# A minibinder against a Gilliamella peptidase M15A domain protein

A tyrosine on a target helix, flanked by methionine, valine and leucine, marked the site where this 75-residue minibinder was modelled. The target was the peptidase M15A C-terminal domain-containing protein from Gilliamella. Every structure and outcome here was computed, and no affinity was measured.

Target sequence: MKLTEHFTLEEFTRSTTATRLKIDNHVPDELMVNIYLTANKLESVREVLAHPIIITSGYRCPALNNQVGGSQTSAHTKGLAVDFHCAYGNPKQICQRLIMADVEFDKIIQEYNQWVHIEFSHINQRRRVLTAVKQNGKTIYLPGLI

Starting binder: MTRRLRLAKLLARYLHRISGPSRRDAIRLGGADGFDPADLAAYRALSPDDRRLIRELASPEQRAAFDRYRPVWER

Predicted complex (target, then binder):
């Protein structure tokens, strides 16, 4: 199902973990407004990066979120976040480009030099910037883009 | 597309226009000028039942946001 010009519902819901574990990662009707909002925000991201957005994790139902070790307050469970990569550059380059372009986001995270996490709010976009690193086997979140 | 999904899409496009860095512009545009003409026509065609359903689809935070800005579907 097409959400916006460049984004489909399938791109938000597909998960190899969900398929392997036979989890139905269906978006509840009450969250569809958030999915559409996120797709609209991602159109601006795509325009700035000038390359397709490859979503690796979008919506996560509670069961899927638990399986991947996500927090119970994860924006992925609300349909307000995606993890993605893009041929524009590496995660740091992507984040730097979006920050400089005054793109709308509530939080952006450069995750382990591996992907970008971006999330949105439906009220105020705080433009928080974090970097996720592993320290002694644990994830820590550092302020800023490192 | 179901009626609920169509209204969710319209609500999301409204929330997109009034959130983020362009929020002040959305307030100034309070009327029609900042919206896609097809979306504007859809907003103006909303029945009282559709307007109630849009509010039911919105989270409490989303409802508070468009109550702060007079929605185009109330014009």
């Amino acid at each position: 199902m097409k959400l916006t010009e460049h984004f489909t519902l399938e791109e938000f819901t597909r998960s190899t973990t969900a398929t392997r574990l036979k989890i139905d990662n269906h978006v509840p009707d009450e969250l569809m407004v958030n999915i559409y909002l996120t797709a609209n925000k991602l159109e601006s991201v795509r325009e700035v990066l000038a390359h397709p957005i490859i979503i690796t994790s979008g919506y996560r139902c509670p069961a899927l979120n638990n399986q991947v070790g996500g927090s119970q307050t994860s924006a992925h469970t609300k349909g307000l976040a995606v993890d993605f990569h893009c041929a524009y550059g590496n995660p740091k380059q992507i984040c730097q480009r979006l920050i400089m372009a005054d793109v709308e986001f509530d939080k952006i995270i450069q995750e382990y030099n591996q992907w970008v996490h971006i999330e949105f709010s439906h009220i105020n976009q705080r433009r928080r910037v974090l970097t996720a690193v592993k320290q002694n086997g644990k994830t820590i979140y550092l302020p800023g883009l490192i | 597309m179901t009626r609920r999904l169509r209204l969710a899409k319209l609500l999301a496009r409204y929330l997109h226009r009034i959130s983020g860095p362009s929020r002040r512009d959305a307030i100034r545009l309070g009327g029609a000028d900042g919206f896609d003409p097809a979306d504007l026509a859809a907003y103006r065609a909303l029945s009282p039942d559709d307007r109630r359903l849009i509010r039911e689809l919105a989270s409490p935070e989303q409802r508070a946001a468009f109550d702060r800005y007079r929605p185009v579907w109330e014009r």

Each design made one change to the baseline, the best binder so far, which was initially the starting sequence.

## Helix 1 and the patch around target Y36

The predicted outcome for L to K at position 15, relative to the baseline, was a large loss of binding. Binder L15, in helix 1, had grazed target V33, L37 and H122, whereas the lysine variant could not be placed reliably. A charge was probably costly in these largely nonpolar surroundings.

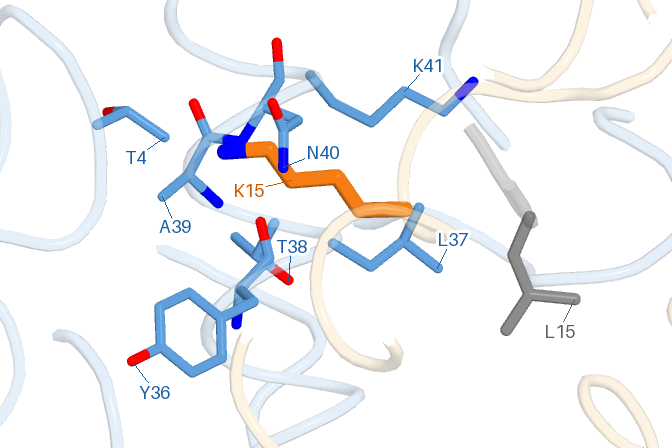
L to K at position 15, overlaid on the earlier pose, with the old side chain gray, the new one orange and target residues including L37 and K41 blue. Throughout, dashed lines are the polar contacts of just the one model drawn; some don't hold up in repeat predictions, and the text doesn't count them.

Changing K to V at position 9 resulted in a large loss of predicted binding. Binder K9 had rested against target Y36, and with valine no dependable pose emerged. Lysine's long carbon chain can lie along an aromatic ring, while valine is short and less suited to a helix; either difference may have mattered.

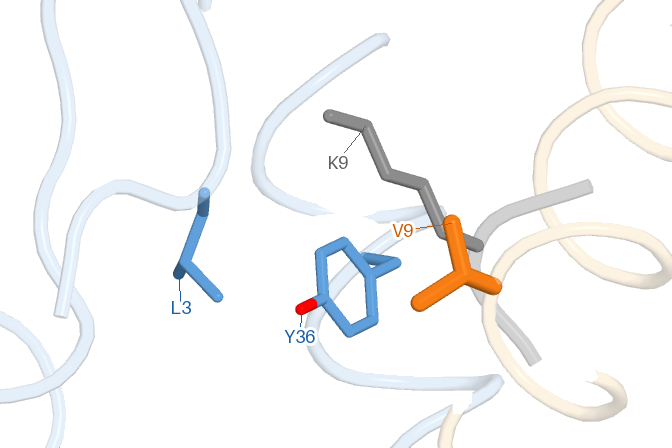
K to V at position 9, with target L3 and Y36.

The variant with L to A at position 15 was predicted to be far less able to bind. Leucine's light contacts with target V33, L37 and H122 gave way to an uncertain placement. Since alanine is uncharged, charge alone could not explain both results here, and leucine's nonpolar bulk seemed to be needed.

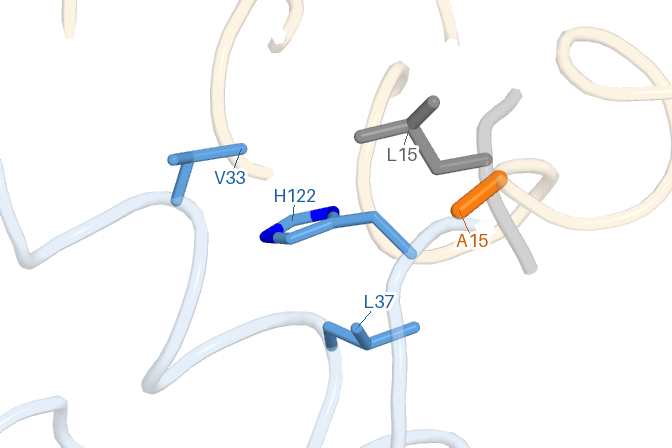
L to A at position 15, with target V33, L37 and H122.

Changing M to E at position 1 made modelled binding weaker. The binder's terminal methionine had brushed target Y36, while glutamate found no lasting partner. A small nonpolar contribution may have been lost.

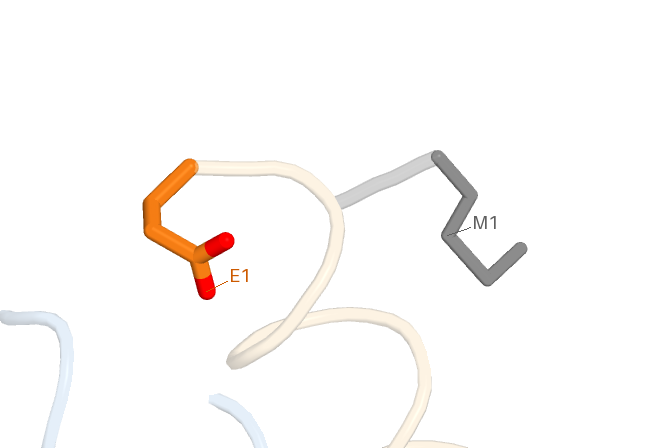
M to E at position 1, with the old binder overlaid on the new pose and no target residue near enough to draw.

Introducing A to W at position 12 sharply lowered predicted affinity. Binder A12 had nestled against target Y36 and L37, and the tryptophan variant had no convincing docked arrangement. Its large ring probably could not fit where the helices approached so closely.

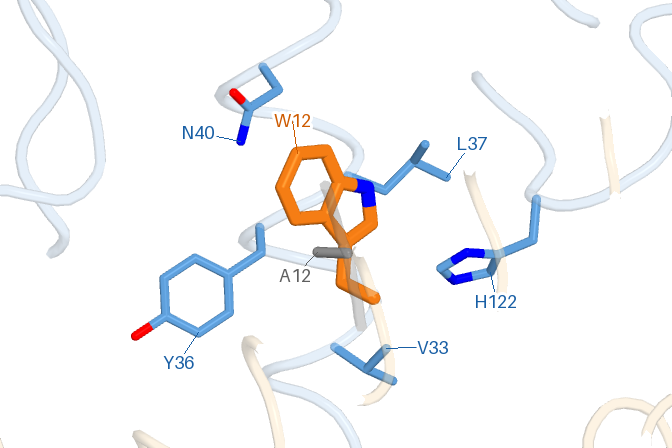
A to W at position 12, with target V33, Y36, L37, N40 and H122.

## The rim near target M32 and V33

With L to Y at position 57, the modelled complex appeared about as stable as the baseline. Binder L57, in helix 4, had skimmed target V33, whereas tyrosine made no consistent contact. Elsewhere, binder R4 met target D29 and binder S19 met target I123, without net benefit. The change was not kept.

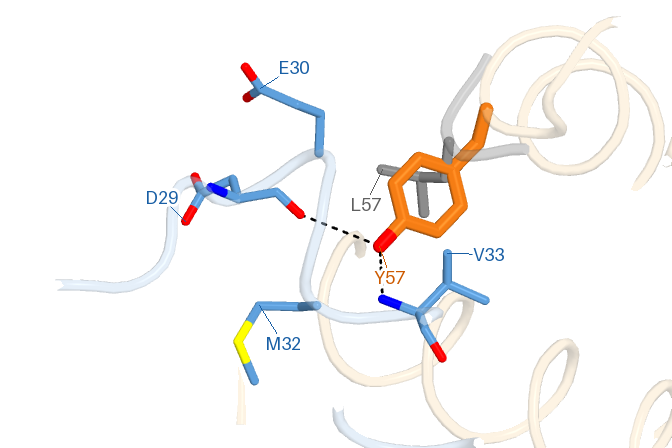
L to Y at position 57, with target D29, E30, M32 and V33.

For L to V at position 5, the computed outcome against the baseline was a loss. Binder L5, in helix 1, had leaned on target M1 and M32. Valine only grazed target Y36, and binder A8 lost its contact with target V33. The shorter side chain apparently could not reach the methionines.

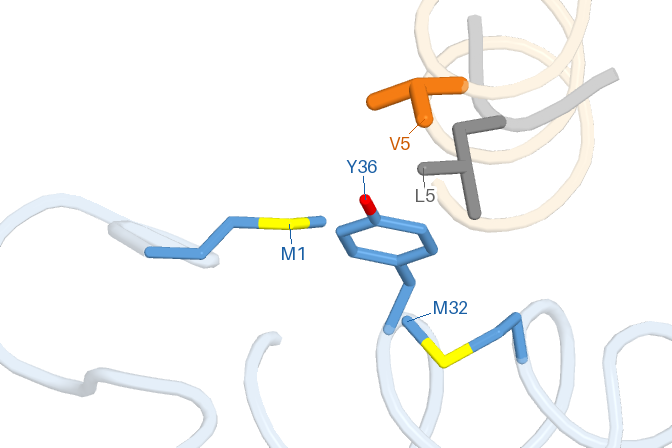
L to V at position 5, with target M1, M32 and Y36.

The outcome of M to W at position 1 was a large loss of predicted binding. Tryptophan did not retain methionine's faint contact with target Y36, although binder S19 gained one with target I123. Both replacements at this position gave up that contact, but so light a touch hardly explained a drop this large.

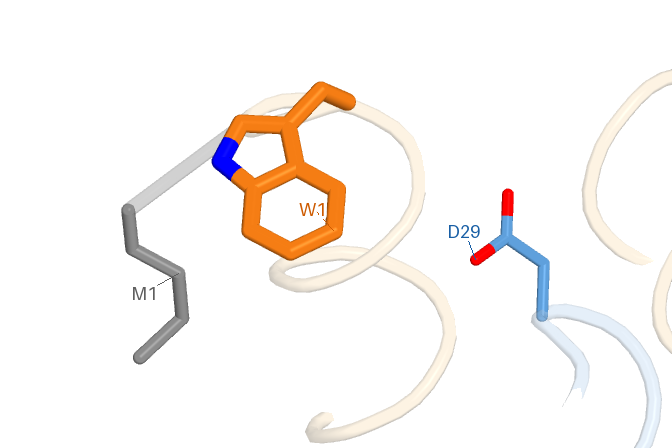
M to W at position 1 near target D29, with the old binder overlaid on the new pose.

## The target loops at E104 and H122

The variant with S to K at position 19 was predicted to bind better, and it became the baseline. Serine, in the loop after binder helix 1, had hydrogen-bonded to target K41; lysine instead just reached target E104. Binder S59 also settled against target H122, whose backbone gained a hydrogen bond from binder Q62. Attraction to the acidic glutamate and these adjustments may both have helped.

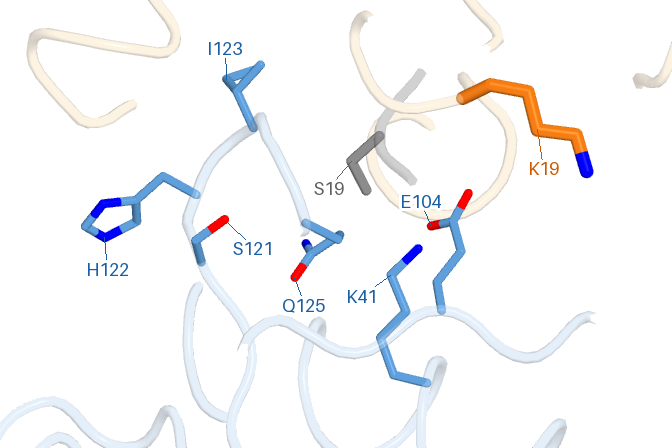
S to K at position 19, with target residues including K41, E104, H122 and I123.

Changing Q to H at position 62 made predicted binding much weaker. In helix 5, glutamine had hydrogen-bonded to the backbone of target H122 and lain against target H122 and I123. Histidine held none of these contacts, and a new backbone hydrogen bond from binder H16 to target K41 did not compensate. The rigid ring probably could not reproduce the geometry of glutamine's flexible amide.

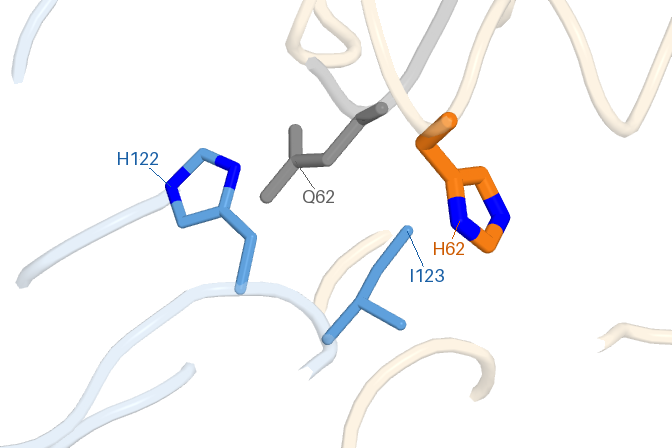
Q to H at position 62, with target H122 and I123.

Introducing R to Q at position 23 lowered predicted affinity. Binder R23, in helix 2, had no persistent target contact, while glutamine lightly touched target E104 and binder K19 sat more snugly against that residue. These added contacts did not explain the loss. Removing a positive charge may have weakened longer-range attraction to target D102 and E104.

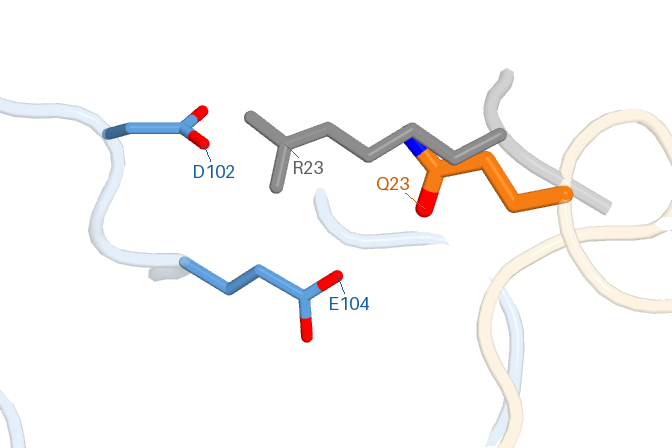
R to Q at position 23, with target D102 and E104.

## Helix 1 from target V33 to K41

Carrying Y to L at position 14, the modelled complex appeared more stable than the baseline, so the change was kept alongside binder K19. Neither side chain consistently touched the target. Elsewhere, binder K19 formed a salt bridge with target E104, binder H16 gained a backbone hydrogen bond to target K41, and binder E61 met target H122. That histidine lost its contact with binder S59 and its backbone hydrogen bond with binder Q62. The benefit was presumably indirect, perhaps through a shift in how helix 1 sat within the binder.

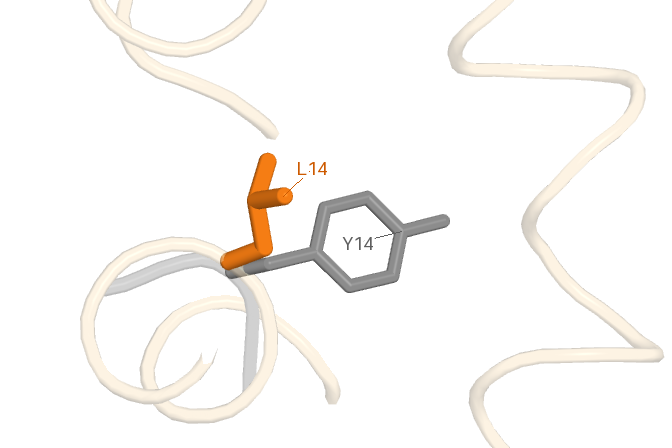
Y to L at position 14, with no target residue near enough to draw.

Against this new baseline, the predicted outcome for L to F at position 11 was a wash. Both side chains rested on target V33, suggesting that either nonpolar shape could cover it. Leucine was retained.

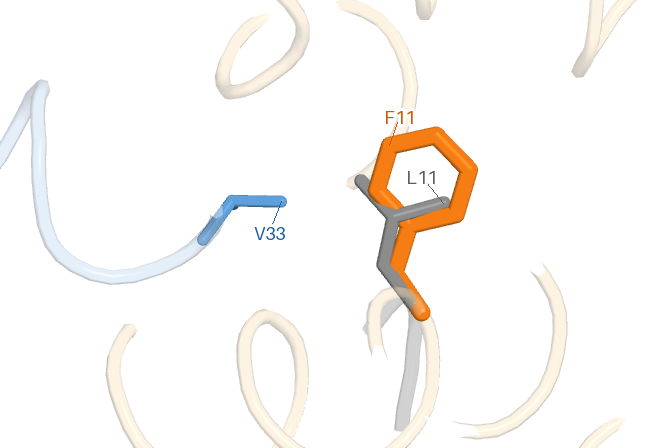
L to F at position 11, with target V33.

Changing H to E at position 16 brought a large loss of computed binding. Histidine had lain across target N40 and K41, with a backbone hydrogen bond to the latter. Glutamate offered only a hydrogen bond to target N40, while binder A8 gained contact with target M32. Neither apparently made up for the ring's packing.

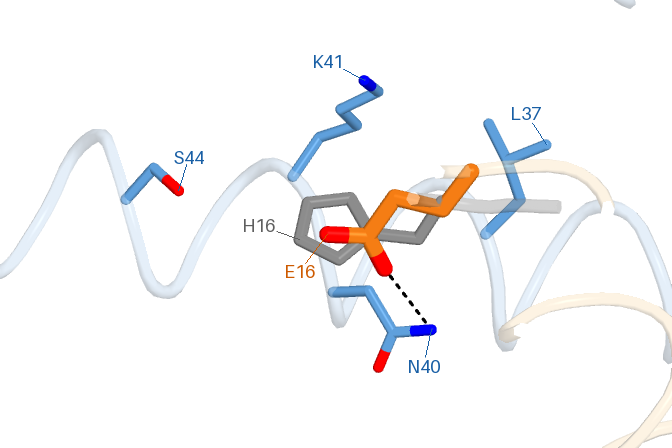
H to E at position 16, with target L37, N40, K41 and S44.

The variant with K to Y at position 9 was predicted to be much less able to bind. Lysine's contact with target Y36 gave way to a complex with no trustworthy pose. Since a small branched residue and a large aromatic one both fared badly, lysine's slender reach or its charge probably mattered.

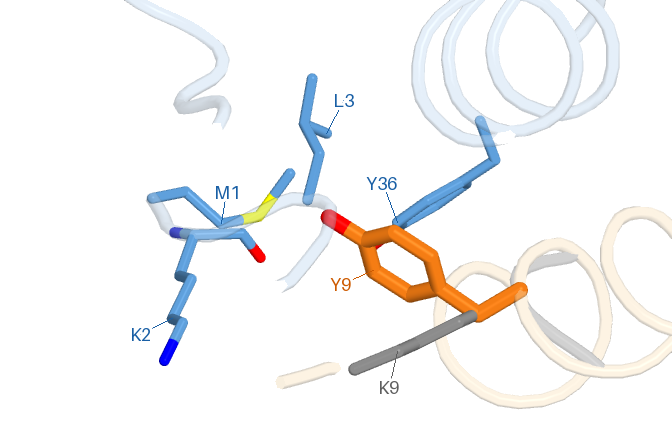
K to Y at position 9, overlaid on the earlier pose, with target M1, K2, L3 and Y36.

Changing H to D at position 16 made modelled binding far weaker. Aspartate stayed against target N40 and K41 and formed a salt bridge with the latter, but lacked the backbone hydrogen bond. The contacts only partly explained the drop. Both acids at this position suggested that a charge complementary to target K41 could not replace histidine's fit.

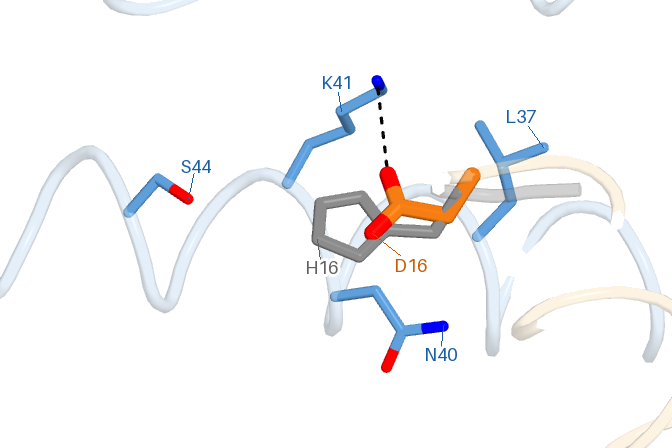
H to D at position 16, with target L37, N40, K41 and S44.

## The whole interface

The best design combined S to K at position 19 with Y to L at position 14. Its interface was confidently modelled, and its predicted binding was far better than that of the start.

Final binder: MTRRLRLAKLLARLLHRIKGPSRRDAIRLGGADGFDPADLAAYRALSPDDRRLIRELASPEQRAAFDRYRPVWER

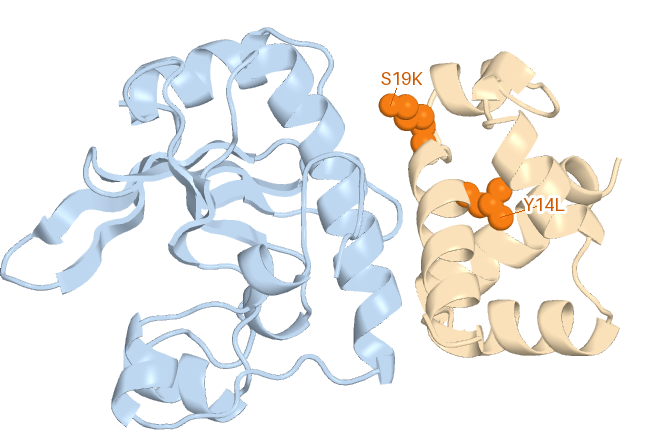
The whole final complex, with the target pale blue, the binder pale orange and the changed side chains, binder L14 and K19, as orange spheres.

The predictions favored a binder helix fitted closely to the target's nonpolar patch: a long leucine at 5 for target M32, lysine at 9 along target Y36, a small residue at 12, and leucine's bulk at 15. Position 11 accepted leucine or phenylalanine against target V33. Beyond that patch, they favored histidine at 16 against target N40 and K41, lysine at 19 near target E104, and glutamine at 62 beside target H122. Methionine at 1, leucine at 14 and arginine at 23 were preferred despite little direct contact.

They argued against crowding position 12, shortening 5 or 15, putting lysine at 15, trading the lysine at 9 for valine or tyrosine, placing histidine at 62, or putting an acid at 16, even one able to form a salt bridge.